# Nanobody design against a HicB-like antitoxin

The target is a HicB-like antitoxin domain-containing protein from Cyanobacteriota.

Target sequence: MNYRYSLLIQWSEEDKLYLVTLPEFAQLAMQPCSYGHSYEEAIANAQEAIAGYLEYCQEEGLTPPSPSSVAA

Starting nanobody, numbered sequentially rather than by an antibody scheme: DVQLVESGGGLVQPGGSLRLSCVASGFTLDDYHMGWVRQAPGKGLEWVSEIWEIGTTFYADSVKGRFAISRDNAKNTLYLQMNRLKPEDTAVYYCARGEKYNFLMKYAGQGTQVTVSS

A model of the two together, with the target as the first chain:
Amino acid sequence: MNYRYSLLIQWSEEDKLYLVTLPEFAQLAMQPCSYGHSYEEAIANAQEAIAGYLEYCQEEGLTPPSPSSVAA
Amino acid sequence: DVQLVESGGGLVQPGGSLRLSCVASGFTLDDYHMGWVRQAPGKGLEWVSEIWEIGTTFYADSVKGRFAISRDNAKNTLYLQMNRLKPEDTAVYYCARGEKYNFLMKYAGQGTQVTVSS
């Protein structure tokens, strides 16, 4: 899967895991929206979340968010 | 069948407290992300709080420090303790279930009305 959505992966000292934020999807779901115990797991779970959000948009007739371009 | 039944709403004065309950059936509550959303009159849905299957909790900035989400797995029940209620907390509150590892609000109940007024 080669999605173009942004991922923000941040360590949570409180939970001892990596939290995933999908900024383009903040209006569809509360962020952070996923997690992982490693960078690799967090990325895999983020991709699963993106797929789920896109499927939801299609089922409900919603326009999915557009991927953001990099900005400073 | 998956069902969520909210209760515990009512009329309360500013500064008061309420505890909402959501009884789940058809699934094991702590296997999923669970959450509360609310809809104020004439407004869209607003995320209030989530509890993930691993116990991690999140709150909207507007309720942080005043609301506490919890669950009782033996009763398969989700709770929202709402303290120091304000008029802007007036809304219908819905319990919702997300998926494991990713969060997408599904399976909302019929809601319970919370009214904060003098």

All structures and binding effects here come from computation, not experiment.

## Variant 1

Q: Binder W52 lies against target L19 and P32 through Y35, and binder I54 against Y35. What does W52F/I54S do?

A: Predicted binding is reduced, and no reliable pose emerges. Shrinking both side chains may leave target Y35 poorly covered. The starting design remains the incumbent, the best so far.

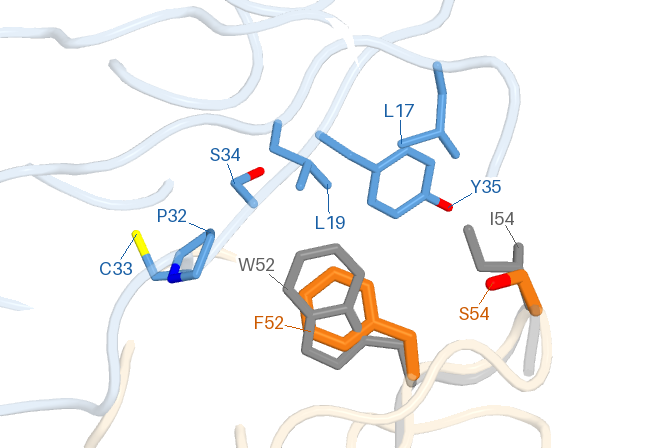
W52F/I54S laid onto the earlier pose near target L19, P32 and Y35, with old side chains gray, new ones orange and target residues blue. Dashes in these pictures mark polar contacts in a single prediction; some don't hold up in repeat predictions, and the text doesn't count them.

## Variant 2

Q: Binder E53 hydrogen-bonds to target Y35, while binder F103 grazes target A29, C33 and Y53. How does E53F/F103N fare?

A: The pair is predicted to be deleterious, leaving the binder's placement uncertain. One possible cause is that phenylalanine cannot supply glutamate's hydrogen bond.

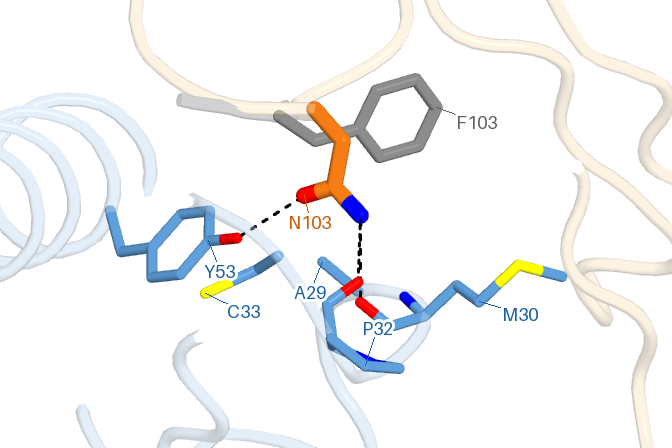
F103N beside target A29, C33 and Y53.

## Variant 3

Q: Binder I54 rests on target Y35, and binder Y59 brushes target M30. What follows from I54L/Y59L?

A: This variant is predicted to bind more weakly and has no dependable pose. Isoleucine's branching may matter, though Y59L could also be responsible.

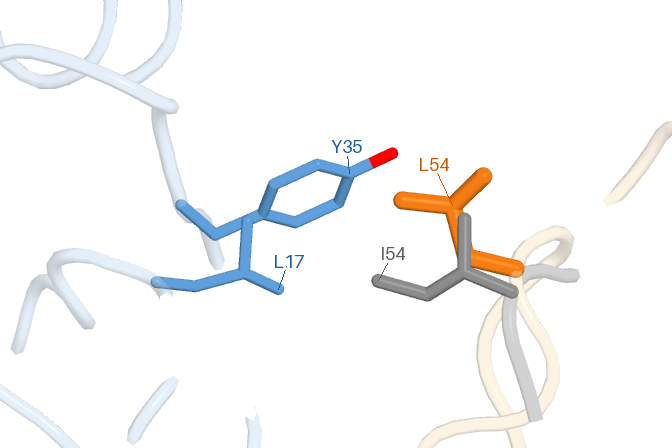
I54L near target L17 and Y35.

## Variant 4

Q: E53F/F103L again replaces the binder's glutamate at target Y35 and its ring near target A29, C33 and Y53. What happens?

A: It is predicted to be damaging, again without a settled pose. Keeping position 103 hydrophobic brings no rescue, which casts suspicion on the shared E53F.

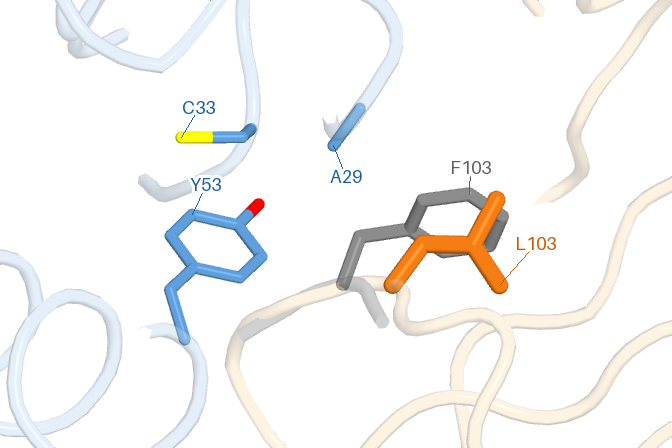
F103L with target A29, C33 and Y53.

## Variant 5

Q: Binder W52 covers target L19 and P32 through Y35. Binder Y101 touches target Y35 and N45, and its backbone hydrogen-bonds to S34. What about W52S/Y101N?

A: Predicted binding is reduced, and the binder cannot be placed reliably. Two small polar residues probably bury too little surface to replace two aromatics.

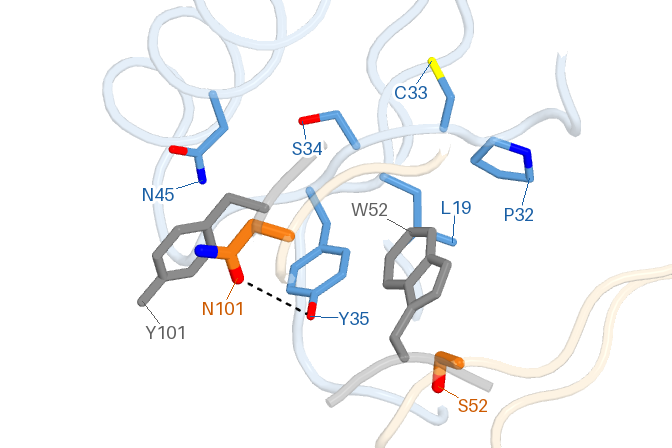
W52S/Y101N near target P32, S34, Y35 and N45.

## Variant 6

Q: Binder Y59 skims target M30, and binder F103 skims target A29, C33 and Y53. What is the effect of Y59E/F103P?

A: The pair is predicted to be roughly neutral, so the incumbent stays. The new glutamate still skims M30, and proline settles against A29 and Y53, while binder E53 loses its packing on target Y35. Neither original ring seems essential.

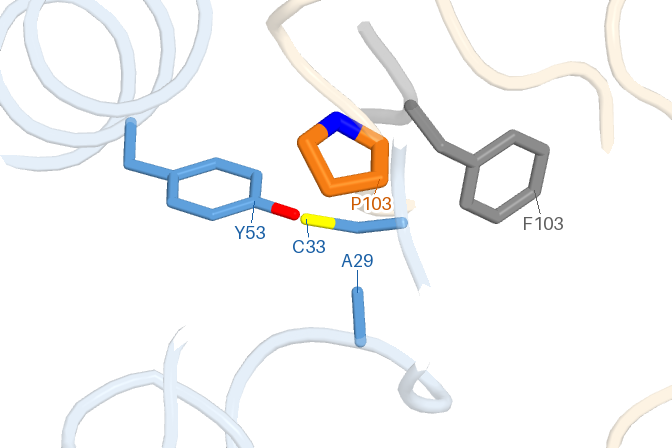
F103P beside target A29, C33 and Y53.

## Variant 7

Q: Binder Y101 contacts target S34, Y35 and N45, while binder N102 touches only target A49. How does Y101R/N102F compare?

A: Predicted binding is improved, making this the incumbent. R101 keeps the backbone hydrogen bond to S34 and the N45 contact, but leaves Y35. F102 spreads across target E48, A49, G52 and Y53. Covering this helix with a ring plausibly helps, although neither change is tested alone.

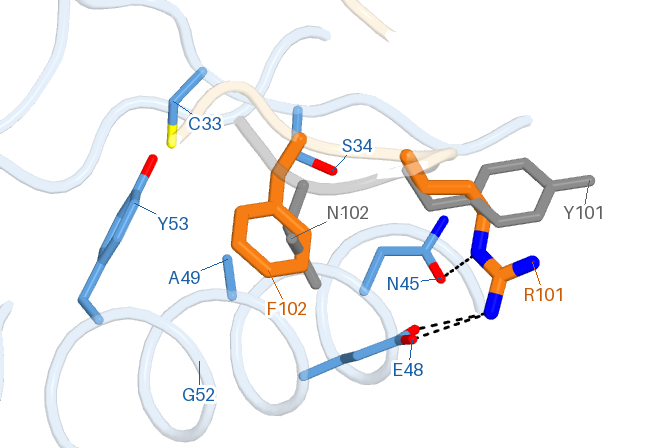
Y101R/N102F with target S34, N45, E48, A49, G52 and Y53.

## Variant 8

Q: Binder W52 covers target L19 and P32 through Y35, and the backbone of binder F103 now hydrogen-bonds to target C33 and Y53. What does W52Y/F103V do?

A: It is predicted to be deleterious. Y52 hydrogen-bonds to the P32 and C33 backbone but packs only against Y35, and V103 loses the C33 bond. The new polar contacts apparently fail to repay those losses.

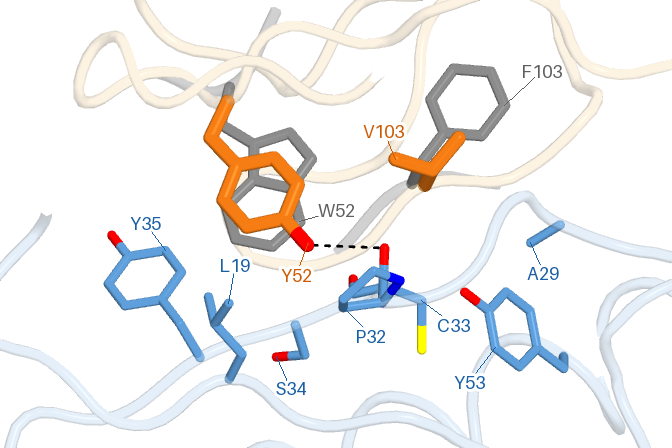
W52Y/F103V near target P32, C33, Y35 and Y53.

## Variant 9

Q: Binder F102 spans target E48, A49, G52 and Y53, and binder M105 grazes target Y56. How does F102I/M105L fare?

A: Weaker binding is predicted. I102 reaches only G52 and Y53, L105 has no lasting contact, and binder R101 and F103 lose backbone hydrogen bonds to target S34 and Y53, respectively. The ring may help position the whole loop.

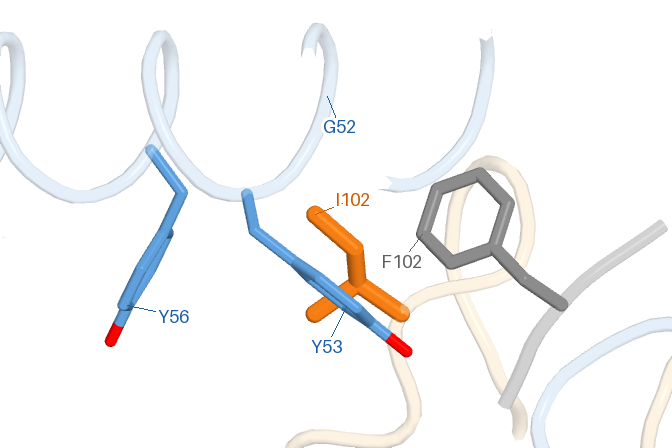
F102I near target G52, Y53 and Y56, with the old binder laid onto the new pose.

## Variant 10

Q: Binder W52 sits on target L19 and P32 through Y35, while binder T56 hydrogen-bonds to target D15. What comes of W52F/T56I?

A: The pair is predicted to be advantageous and joins the incumbent. F52 releases L19 but keeps the rest. I56 gives up the hydrogen bond and lies against target D15 and L17, so added hydrophobic contact may explain the gain. Since W52F is compatible here, I54S becomes the likelier problem in variant 1.

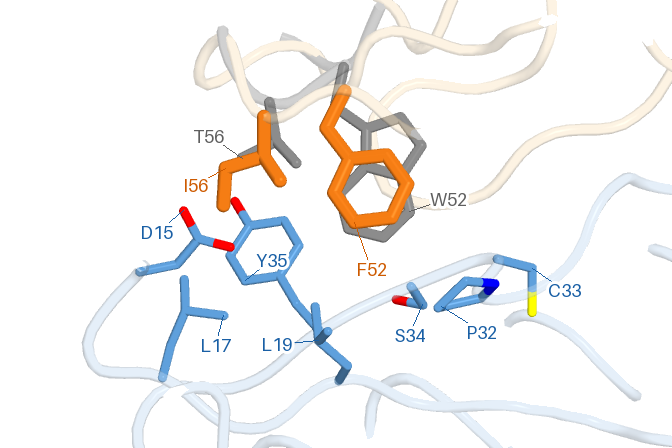
W52F/T56I with target D15, L17, L19 and P32 through Y35.

## Variant 11

Q: Binder I54 touches target Y35, and binder I56 touches target D15 and L17. What happens with I54Y/I56F?

A: Predicted binding is sharply reduced, with no trustworthy pose. Two large rings may not fit where the isoleucines do.

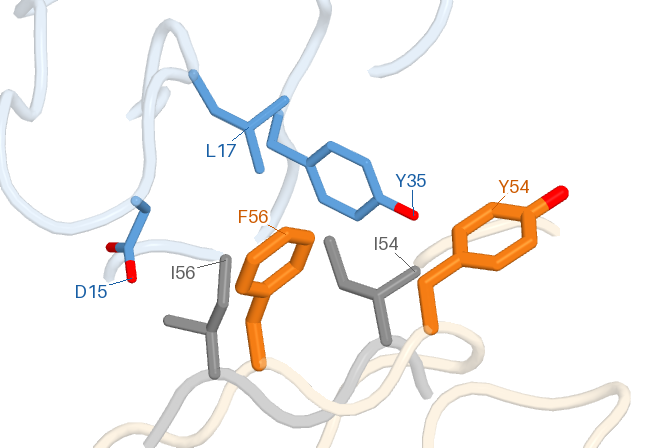
I54Y/I56F beside target D15, L17 and Y35.

## Variant 12

Q: Binder I54 meets target Y35, while binder F58 covers target L19 and P32. What about I54Y/F58L?

A: This is predicted to be severely damaging, and the pose is unresolved. Every replacement of I54 has accompanied an uncertain pose, suggesting a shape-sensitive site, though losing the F58 ring may contribute.

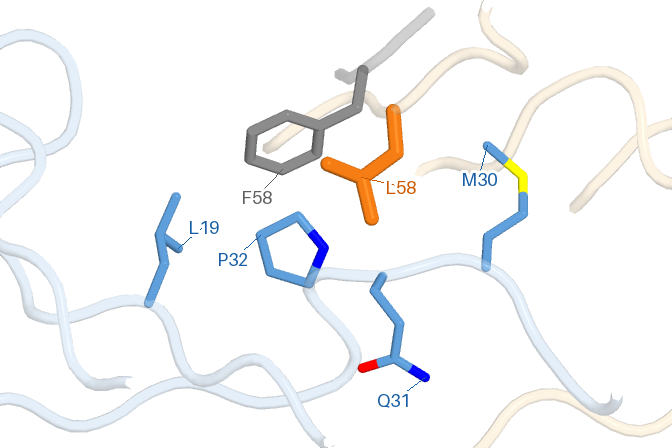
F58L near target L19, M30, Q31 and P32.

## Variant 13

Q: Binder H33 rests on target C33, and binder F102 on target E48, A49, G52 and Y53. What does H33G/F102M do?

A: The variant is predicted to bind more weakly. Glycine makes no persistent contact, and methionine retains only G52. Lost packing at either site could be the cause.

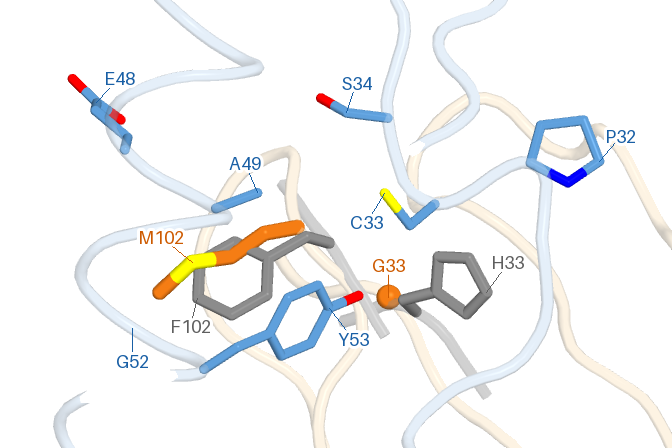
H33G/F102M with target C33, E48, A49, G52 and Y53.

## Variant 14

Q: Binder E50 contacts target M30, and binder I56 contacts target D15 and L17. How does E50V/I56K compare?

A: It is predicted to be strongly deleterious. V50 still touches M30, while K56 forms salt bridges with target E14 and D15 but leaves L17. Charge pairs may poorly replace hydrophobic packing, though the contacts do not explain so large a drop.

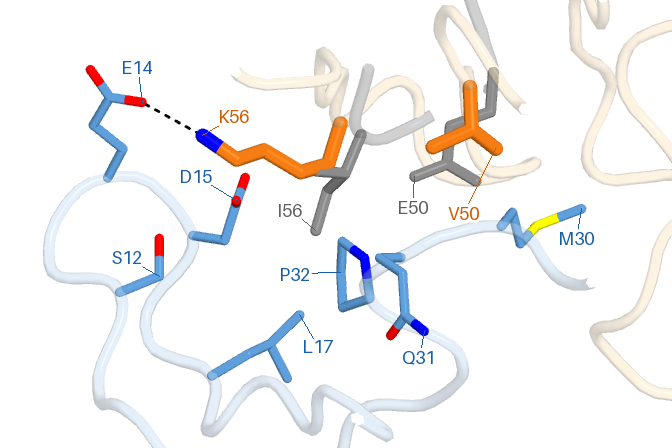
E50V/I56K near target E14, D15, L17 and M30.

## Variant 15

Q: Binder F52 covers target P32 through Y35, and binder F102 covers target E48, A49, G52 and Y53. What follows from F52M/F102G?

A: Predicted binding is reduced. M52 loses Y35, and G102 only brushes target C33, A49 and Y53. Flat rings probably cover these surfaces better.

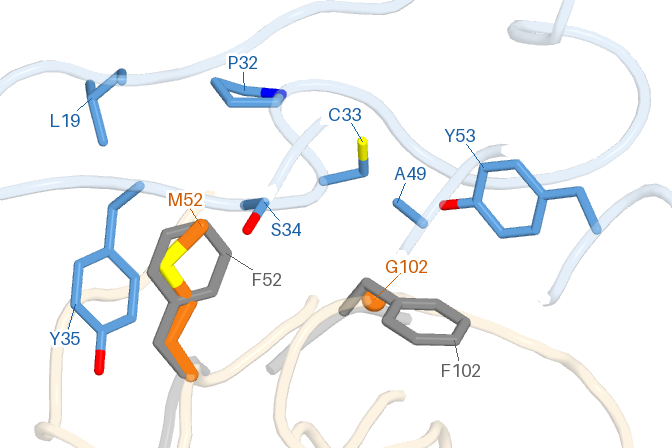
F52M/F102G beside target P32 through Y35, A49 and Y53.

## Variant 16

Q: Binder F52 lies along target P32 through Y35, while binder M105 skims target Y56. What is the effect of F52Y/M105V?

A: Much weaker binding is predicted. V105 still skims Y56. Y52 hydrogen-bonds to the P32 backbone but stops packing against P32 and C33. As in variant 8, the hydroxyl may pull the ring out of its preferred seat.

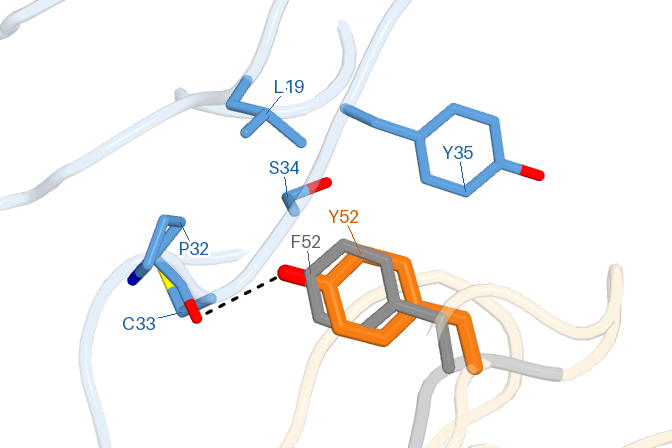
F52Y with target L19 and P32 through Y35.

## Variant 17

Q: Binder M34 has no stable target contact, and binder L104 touches target Y53 and Y56. How does M34T/L104F fare?

A: The pair is predicted to be beneficial and is carried forward. T34 makes no steady contact either, while F104 keeps both tyrosines and adds target A29. Binder F102 gains target F25 and A29 but loses G52, and binder H33 gains a hydrogen bond to the target C33 backbone. A larger aromatic cluster is a plausible cause, though M34T could act indirectly.

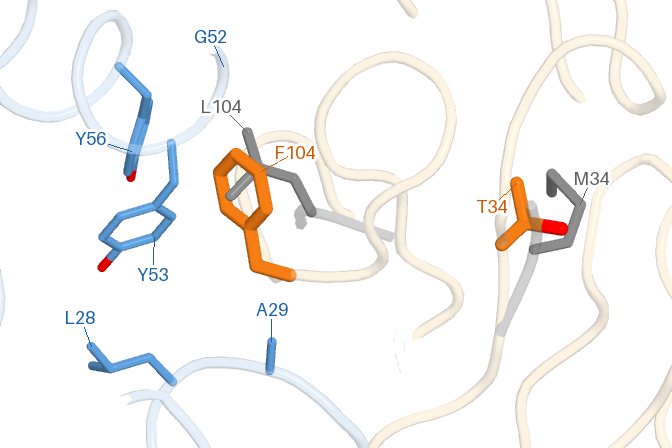
M34T/L104F shown with target A29, Y53 and Y56.

## Variant 18

Q: Binder I56 touches target D15 and L17. Binder R101 now hydrogen-bonds to target N45 and forms a salt bridge with E48. What does I56K/R101L do?

A: It is predicted to be damaging. K56 pairs with D15 but loses L17, and L101 merely rests on N45. Losing either the L17 contact or arginine's polar bonds could account for this.

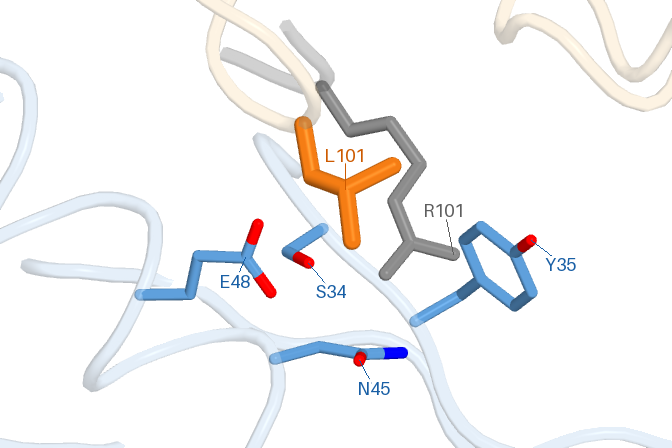
R101L near target S34, Y35, N45 and E48.

## The resulting design

Variant 17 is the best overall. It carries M34T/W52F/T56I/Y101R/N102F/L104F and is predicted to bind far more tightly than the start, with a confidently modelled interface.

Final sequence: DVQLVESGGGLVQPGGSLRLSCVASGFTLDDYHTGWVRQAPGKGLEWVSEIFEIGITFYADSVKGRFAISRDNAKNTLYLQMNRLKPEDTAVYYCARGEKRFFFMKYAGQGTQVTVSS

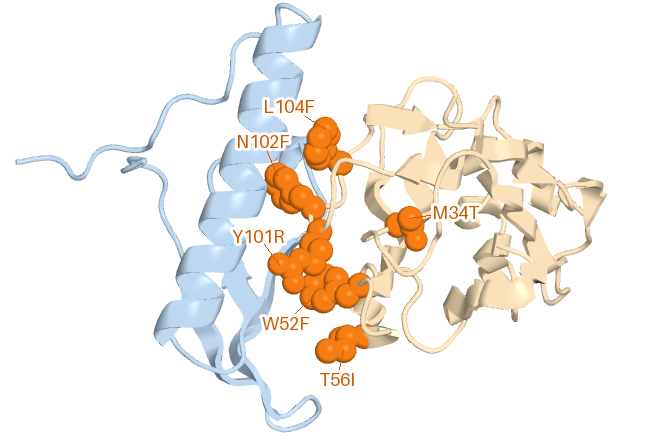
The whole final complex, with the target pale blue, the binder pale orange and side chains that differ from the start as orange spheres.

## What this target wants

Changes came in pairs, so single-position preferences are inferences. Over the target's helical surface around A49, Y53 and Y56, the predictions favor phenylalanine at binder positions 102 and 104. Binder R101 and the unvaried K106 add salt bridges to target E48 and E59.

Along target P32 through Y35, they favor phenylalanine or tryptophan at binder position 52, hydrogen bonding from binder E53 and H33, and isoleucine at 54. Isoleucine at binder position 56 reaches target L17, while binder W47, E50 and F58 together cover target L19, L28 through M30, and P32.

The predictions disfavor designs that put tyrosine, methionine or serine at binder position 52, put lysine or phenylalanine at 56, replace E53 or I54, or remove the ring at 102. Here, new hydrogen bonds and salt bridges do not appear to make up for lost hydrophobic packing.